The target is a fluoroacetyl-CoA-specific thioesterase-like domain-containing protein from Mycosphaerellales.

Target sequence: MAGGQLKDGTTLTSHFKVLESDLASVVSPDPTDVHARVLATPRVIAFMEMVSARMLVPHLAPGQLSVGVKVDDMTHSAATQVGKEVSVTATFLRKEGKKFLFDVVAADGAGEIGKARHERAIVDEERLMSGARKRAAGGSKI

Starting antibody Fv, with VH and VL each numbered sequentially: VH: EVQLVESGGGLVKPGGSLKLSCAASGFTFSKYDMSWVRQTPEKRLEWVAMIEGKNGKKYYPDSVKGRFTISRDNAKNTLYLQMSSLRSEDTAMYYCARGKTGLIFDYWGQGTLVTVSS VL: DIQMTQSPASQSASLGESVTITCLASQTIDLWLAWYQQKPGKSPQLLIYAANSLADGVPSRFSGSGSGTKFSFKISSLQAEDFVSYYCQQAFSYSTTFGGGTKLEIK

Every structure and binding outcome described here comes from computation rather than experiment.

The first mutant is VL L54D, in CDR-L2, where the leucine only grazes target Q5. Our calculations indicate that this replacement favors complex formation. The aspartate forms a salt bridge with target K7, so the likely gain is a charge pair where a hydrophobic side chain had little to do. This mutant becomes the parent sequence.

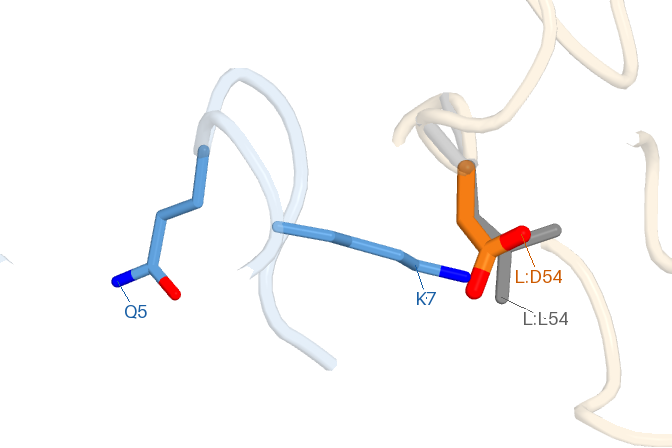
VL L54D beside target Q5 and K7, with the old side chain gray, the new one orange and target residues blue. The close-ups each come from a single predicted structure, whose polar contacts are dashed; the text follows the consensus of the predictions, so the two can differ.

Next comes VH Y32L + VL A55S + VL D56K. VH Y32 rests against target P62, while VL A55 lightly touches target G3, and VL D56 target M1 and G3. With these engineered in, the target is expected to find the binder a far looser partner. No reliable pose emerges. Losing the aromatic ring or reversing a charge could each matter, but the effects cannot be separated. The parent sequence stays.

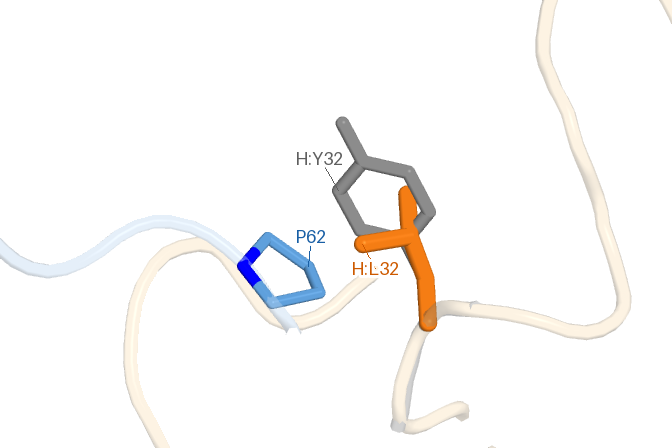
VH Y32L near target P62, with the mutant laid onto the parent's pose.

VL D30F replaces a CDR-L1 aspartate that lies against target L12. As long as it is included, the binder is predicted to fall far short of the parent sequence. The mutant cannot be placed with confidence, so no contacts explain the drop. A nearby leucine might seem to invite phenylalanine, but the ring may be too bulky here. The aspartate is kept.

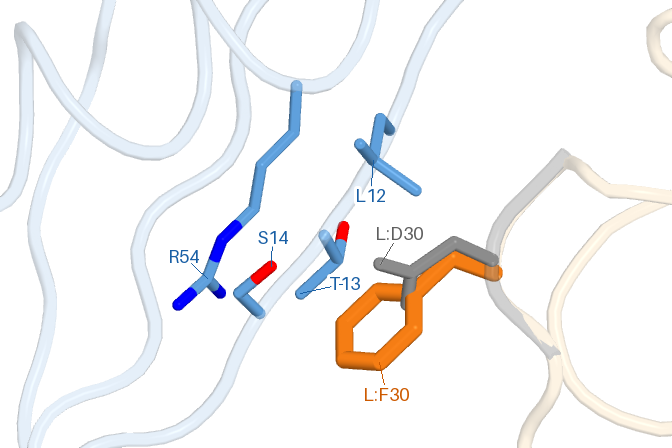
VL D30F overlaid on the parent's pose, with target L12, T13, S14 and R54.

VL N52R + VL D54E changes two CDR-L2 residues. VL N52 has a backbone hydrogen bond with target K7 and also bonds to target T10, while VL D54 holds the salt bridge to target K7. Applied to this binder, the pair is predicted to be highly detrimental, and it is dropped. The pose is uncertain. Both side chains grow longer, and arginine brings positive charge near the target lysine, which may upset a closely fitted polar network.

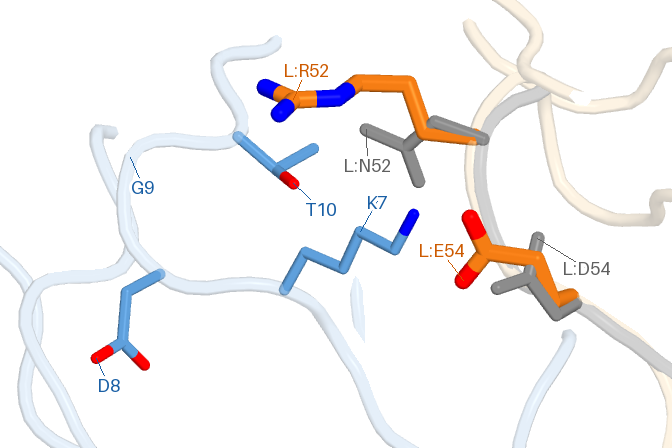
VL N52R + VL D54E overlaid on the parent's pose, with target K7, D8, G9 and T10.

In VH K31E + VL T96S, the CDR-H1 lysine only brushes target P62, and the CDR-L3 threonine has no lasting target contact. The bottom line is improved predicted binding. The new residues touch no more than the old ones, but the interface shifts. Framework VL S67 gains a hydrogen bond to the backbone of target T11. Meanwhile VH Y32 loses its packing against target P62, VH K54 its salt bridge to target E125, and VH T101 its bond to the target V57 backbone. These contacts do not readily explain the gain, and neither replacement can be credited alone. Both enter the parent sequence.

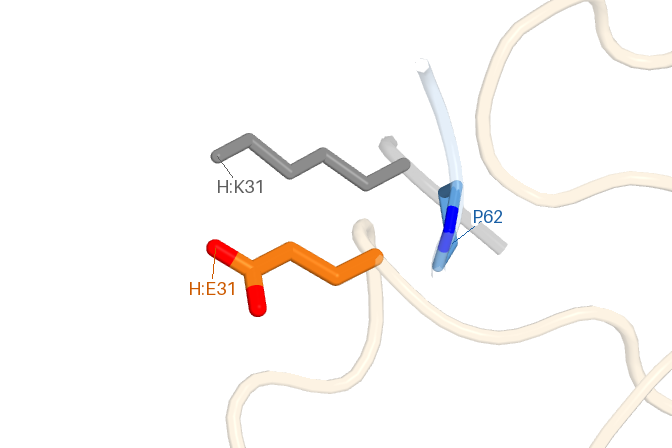
VH K31E beside target P62.

VH N55G removes a CDR-H2 side chain that makes no persistent contact with the target. The computed classification for this mutant is roughly affinity-neutral. Glycine makes none either, which probably explains the indifference. The parent sequence keeps its asparagine.

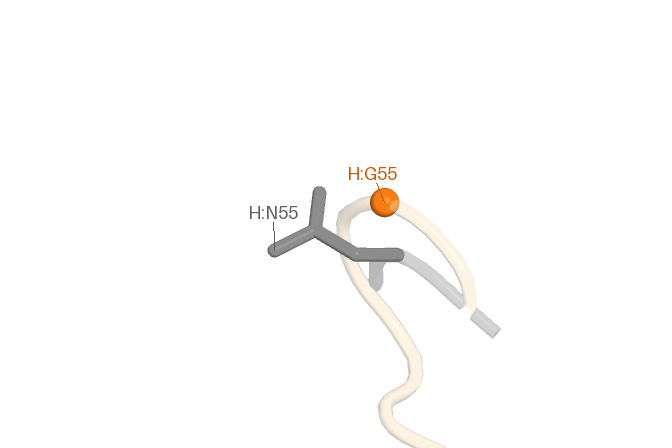
VH N55G, with no target residue near enough to draw.

Now consider VL W32I + VL Y49H + VL S53Y. VL W32, in CDR-L1, covers target V57 and P58. Framework VL Y49 and CDR-L2 VL S53 both lean on target Q5, and the serine also hydrogen-bonds to its backbone. Our calculations indicate that the combination strongly disfavors complex formation. There is no dependable pose to inspect. Shrinking two aromatic residues while enlarging a serine plausibly spoils the fit, and none is retained.

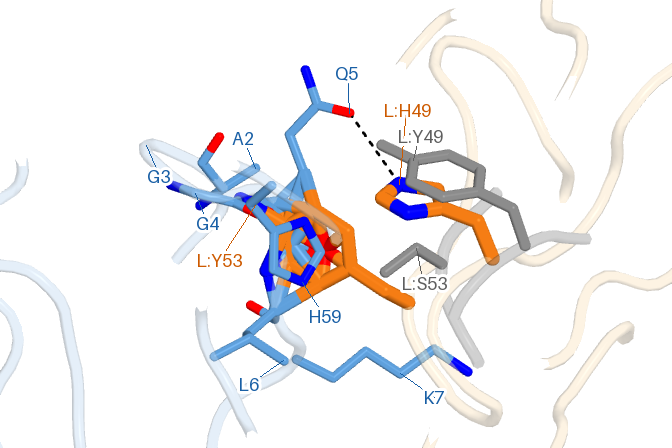
VL S53Y + VL Y49H, with target A2 through K7 and H59.

VH T101W alters a CDR-H3 threonine that now only skims target V57, P58 and L60. With tryptophan here, the target is expected to find the binder a looser partner. The ring does lie against target L60, A61 and P62, and VL N52 gains packing against target K7. Added contact is thus no guarantee of improvement, perhaps because accommodating the bulk has its own cost. Threonine stays.

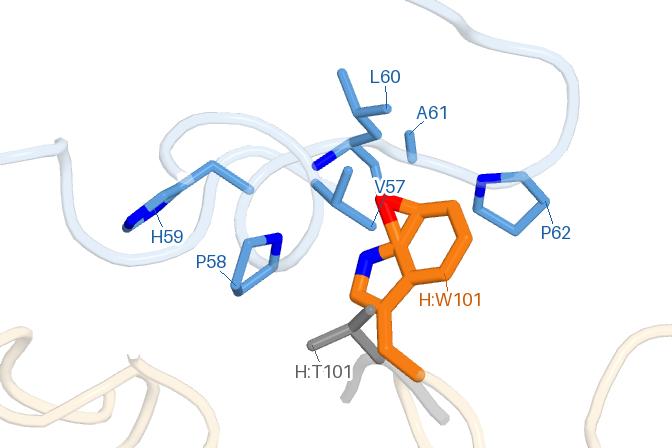
VH T101W alongside target V57 through P62.

In VH G102M + VL W32L + VL S53N, the CDR-H3 glycine has no steady partner, the tryptophan covers target V57 and P58, and the serine both bonds to and lies against target Q5. With these included, the binder is predicted to underperform the parent sequence, which stands. Methionine finds no partner, leucine retains only target P58, and asparagine keeps the backbone bond without the packing. The VL D54 salt bridge and VL S67 hydrogen bond also vanish. Thinner packing and lost polar links probably share the blame.

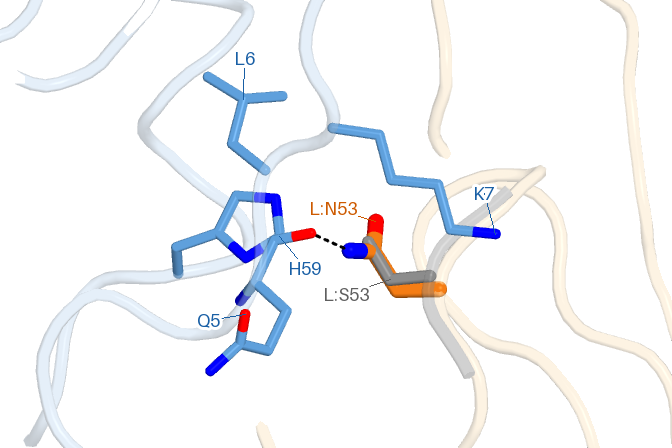
VL S53N with target Q5, L6, K7 and H59.

VH G102R + VH F105P + VL Y49W changes two CDR-H3 residues without stable target contacts, plus the tyrosine resting on target Q5. Applied to this binder, the set is predicted to be beneficial. VL W49 settles against target H59, VH T101 gains a hydrogen bond to the target P58 backbone, and VL N52 packs against target K7. The broader ring may suit the histidine. The arginine and proline do not engage the target but could reshape their loop, so credit remains shared. All three join the parent sequence.

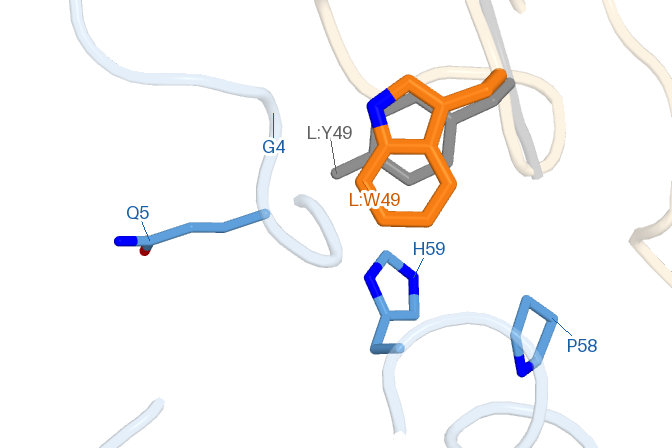
VL Y49W with target G4, Q5, P58 and H59.

VH D33W + VL W49Y + VL D54L replaces a CDR-H1 aspartate with no regular contact, the tryptophan on target H59 and the aspartate paired with target K7. The bottom line is much poorer predicted binding. VH W33 finds no partner. VL Y49 lies against target G4 and H59 and bonds to the G4 backbone, and VH Y32 regains target P62, but VL L54 merely grazes target G4. The lost salt bridge is a likely contributor, since aspartate alone outperformed leucine here earlier. The parent sequence is unchanged.

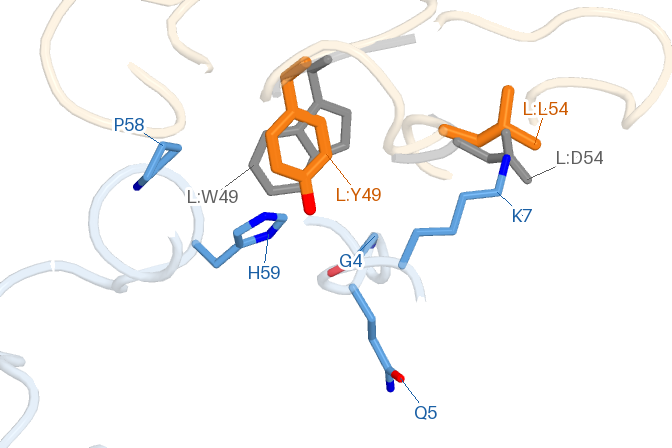
VL W49Y + VL D54L with target G4, Q5, K7, P58 and H59.

In VH T101I + VL W32Y, the threonine bonds to the target P58 backbone and the tryptophan spans target V57 and P58. The computed classification is affinity-reducing. Both new side chains pack against target P58 alone, and VL A50 loses its contact with that proline. Isoleucine lacks a hydroxyl and tyrosine offers a smaller ring system, so either could account for the decline. Neither is carried forward.

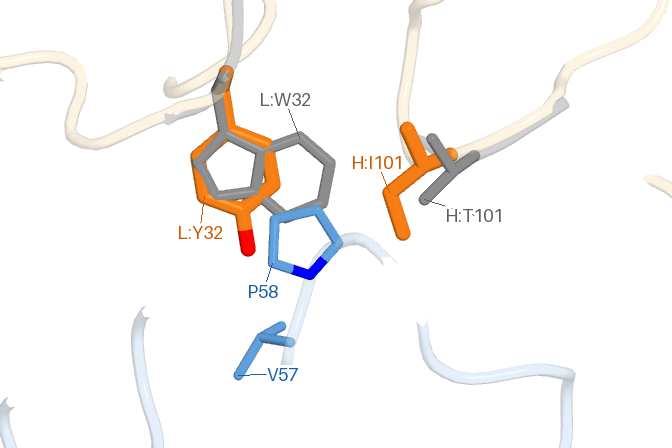
VL W32Y + VH T101I with target V57 and P58.

VL D30S + VL L31I alters CDR-L1, where the aspartate meets target L12 and the leucine nestles against target T10 and M55. Our calculations indicate that the pair strongly disfavors complex formation. The binder adopts a different pose, in which serine has no lasting contact and isoleucine just reaches target R54. The loop may depend on side-chain shape, which even a leucine isomer changes, although neither replacement is tested alone. The parent sequence stays.

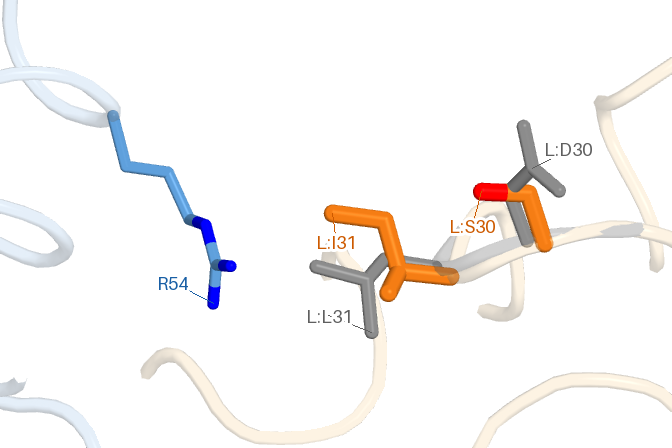
VL L31I + VL D30S near target R54, with the parent laid onto the mutant's pose.

VL N52D + VL S53T + VL D56S returns to CDR-L2. VL N52 bonds with target K7 and T10, VL S53 lies against target G4 and bonds to the target Q5 backbone, and VL D56 brushes target M1 and A2. With these engineered in, the target is expected to find the binder a far looser partner, and they are set aside. No trustworthy pose results. Aspartate lacks asparagine's side-chain hydrogen-bond donor, and threonine adds a methyl near the target backbone, so either might disturb the network.

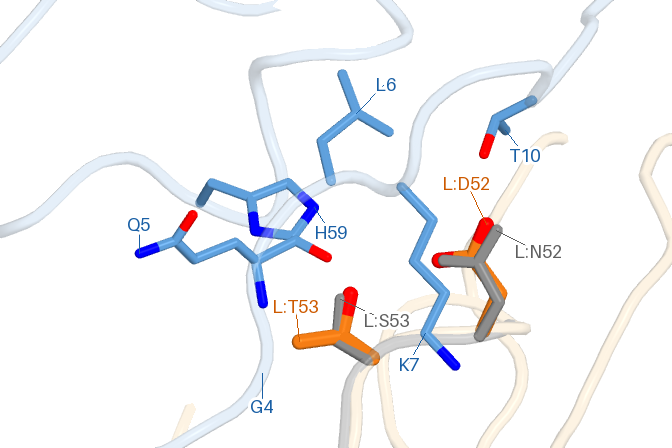
VL N52D + VL S53T overlaid on the parent's pose, with target G4 through K7, T10 and H59.

The best design overall carries VH K31E + VH G102R + VH F105P + VL Y49W + VL L54D + VL T96S. It is predicted to bind far better than the starting antibody, and its interface is modelled with confidence.

Final sequence: VH: EVQLVESGGGLVKPGGSLKLSCAASGFTFSEYDMSWVRQTPEKRLEWVAMIEGKNGKKYYPDSVKGRFTISRDNAKNTLYLQMSSLRSEDTAMYYCARGKTRLIPDYWGQGTLVTVSS VL: DIQMTQSPASQSASLGESVTITCLASQTIDLWLAWYQQKPGKSPQLLIWAANSDADGVPSRFSGSGSGTKFSFKISSLQAEDFVSYYCQQAFSYSSTFGGGTKLEIK

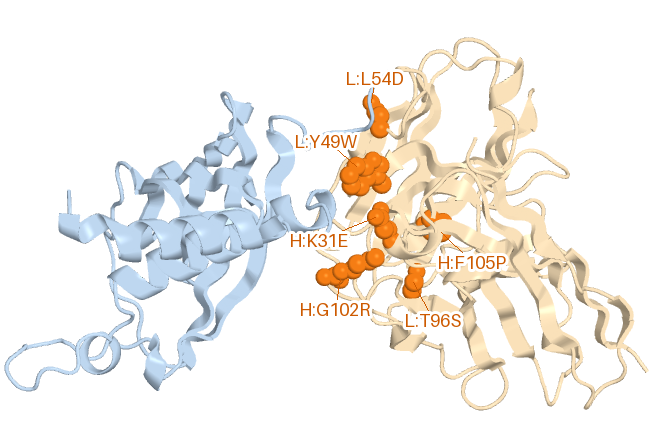
The final complex, with the target pale blue, the binder pale orange and side chains that differ from the start as orange spheres.

For this target, the predictions favor an interface carried mainly by VL. Along the target's N-terminal stretch they favor compact polar residues: aspartate at VL 54 for target K7, asparagine at VL 52 for target K7 and T10, and serines at VL 53 and VL 67 for the backbone of target Q5 and T11. The aspartate has the clearest support, being the only gain traced to a single replacement.

Around target M55 to H59, they favor hydrophobic packing: leucine at VL 31, tryptophans at VL 32 and VL 49, and alanine at VL 50. Threonine at VH 101 adds a hydrogen bond to the target P58 backbone, and aspartate at VL 30 suits the spot beside target L12. Many of these preferences rest on combined replacements, and those at VL 50 and VL 67 on modelled contacts alone.

The predictions argue against phenylalanine at VL 30, tryptophan at VH 101 and giving up the salt bridge to target K7. More tentatively, they argue against shrinking VL W32 or changing the length, branching or charge of the side chains at VL 31 and VL 52 to 54.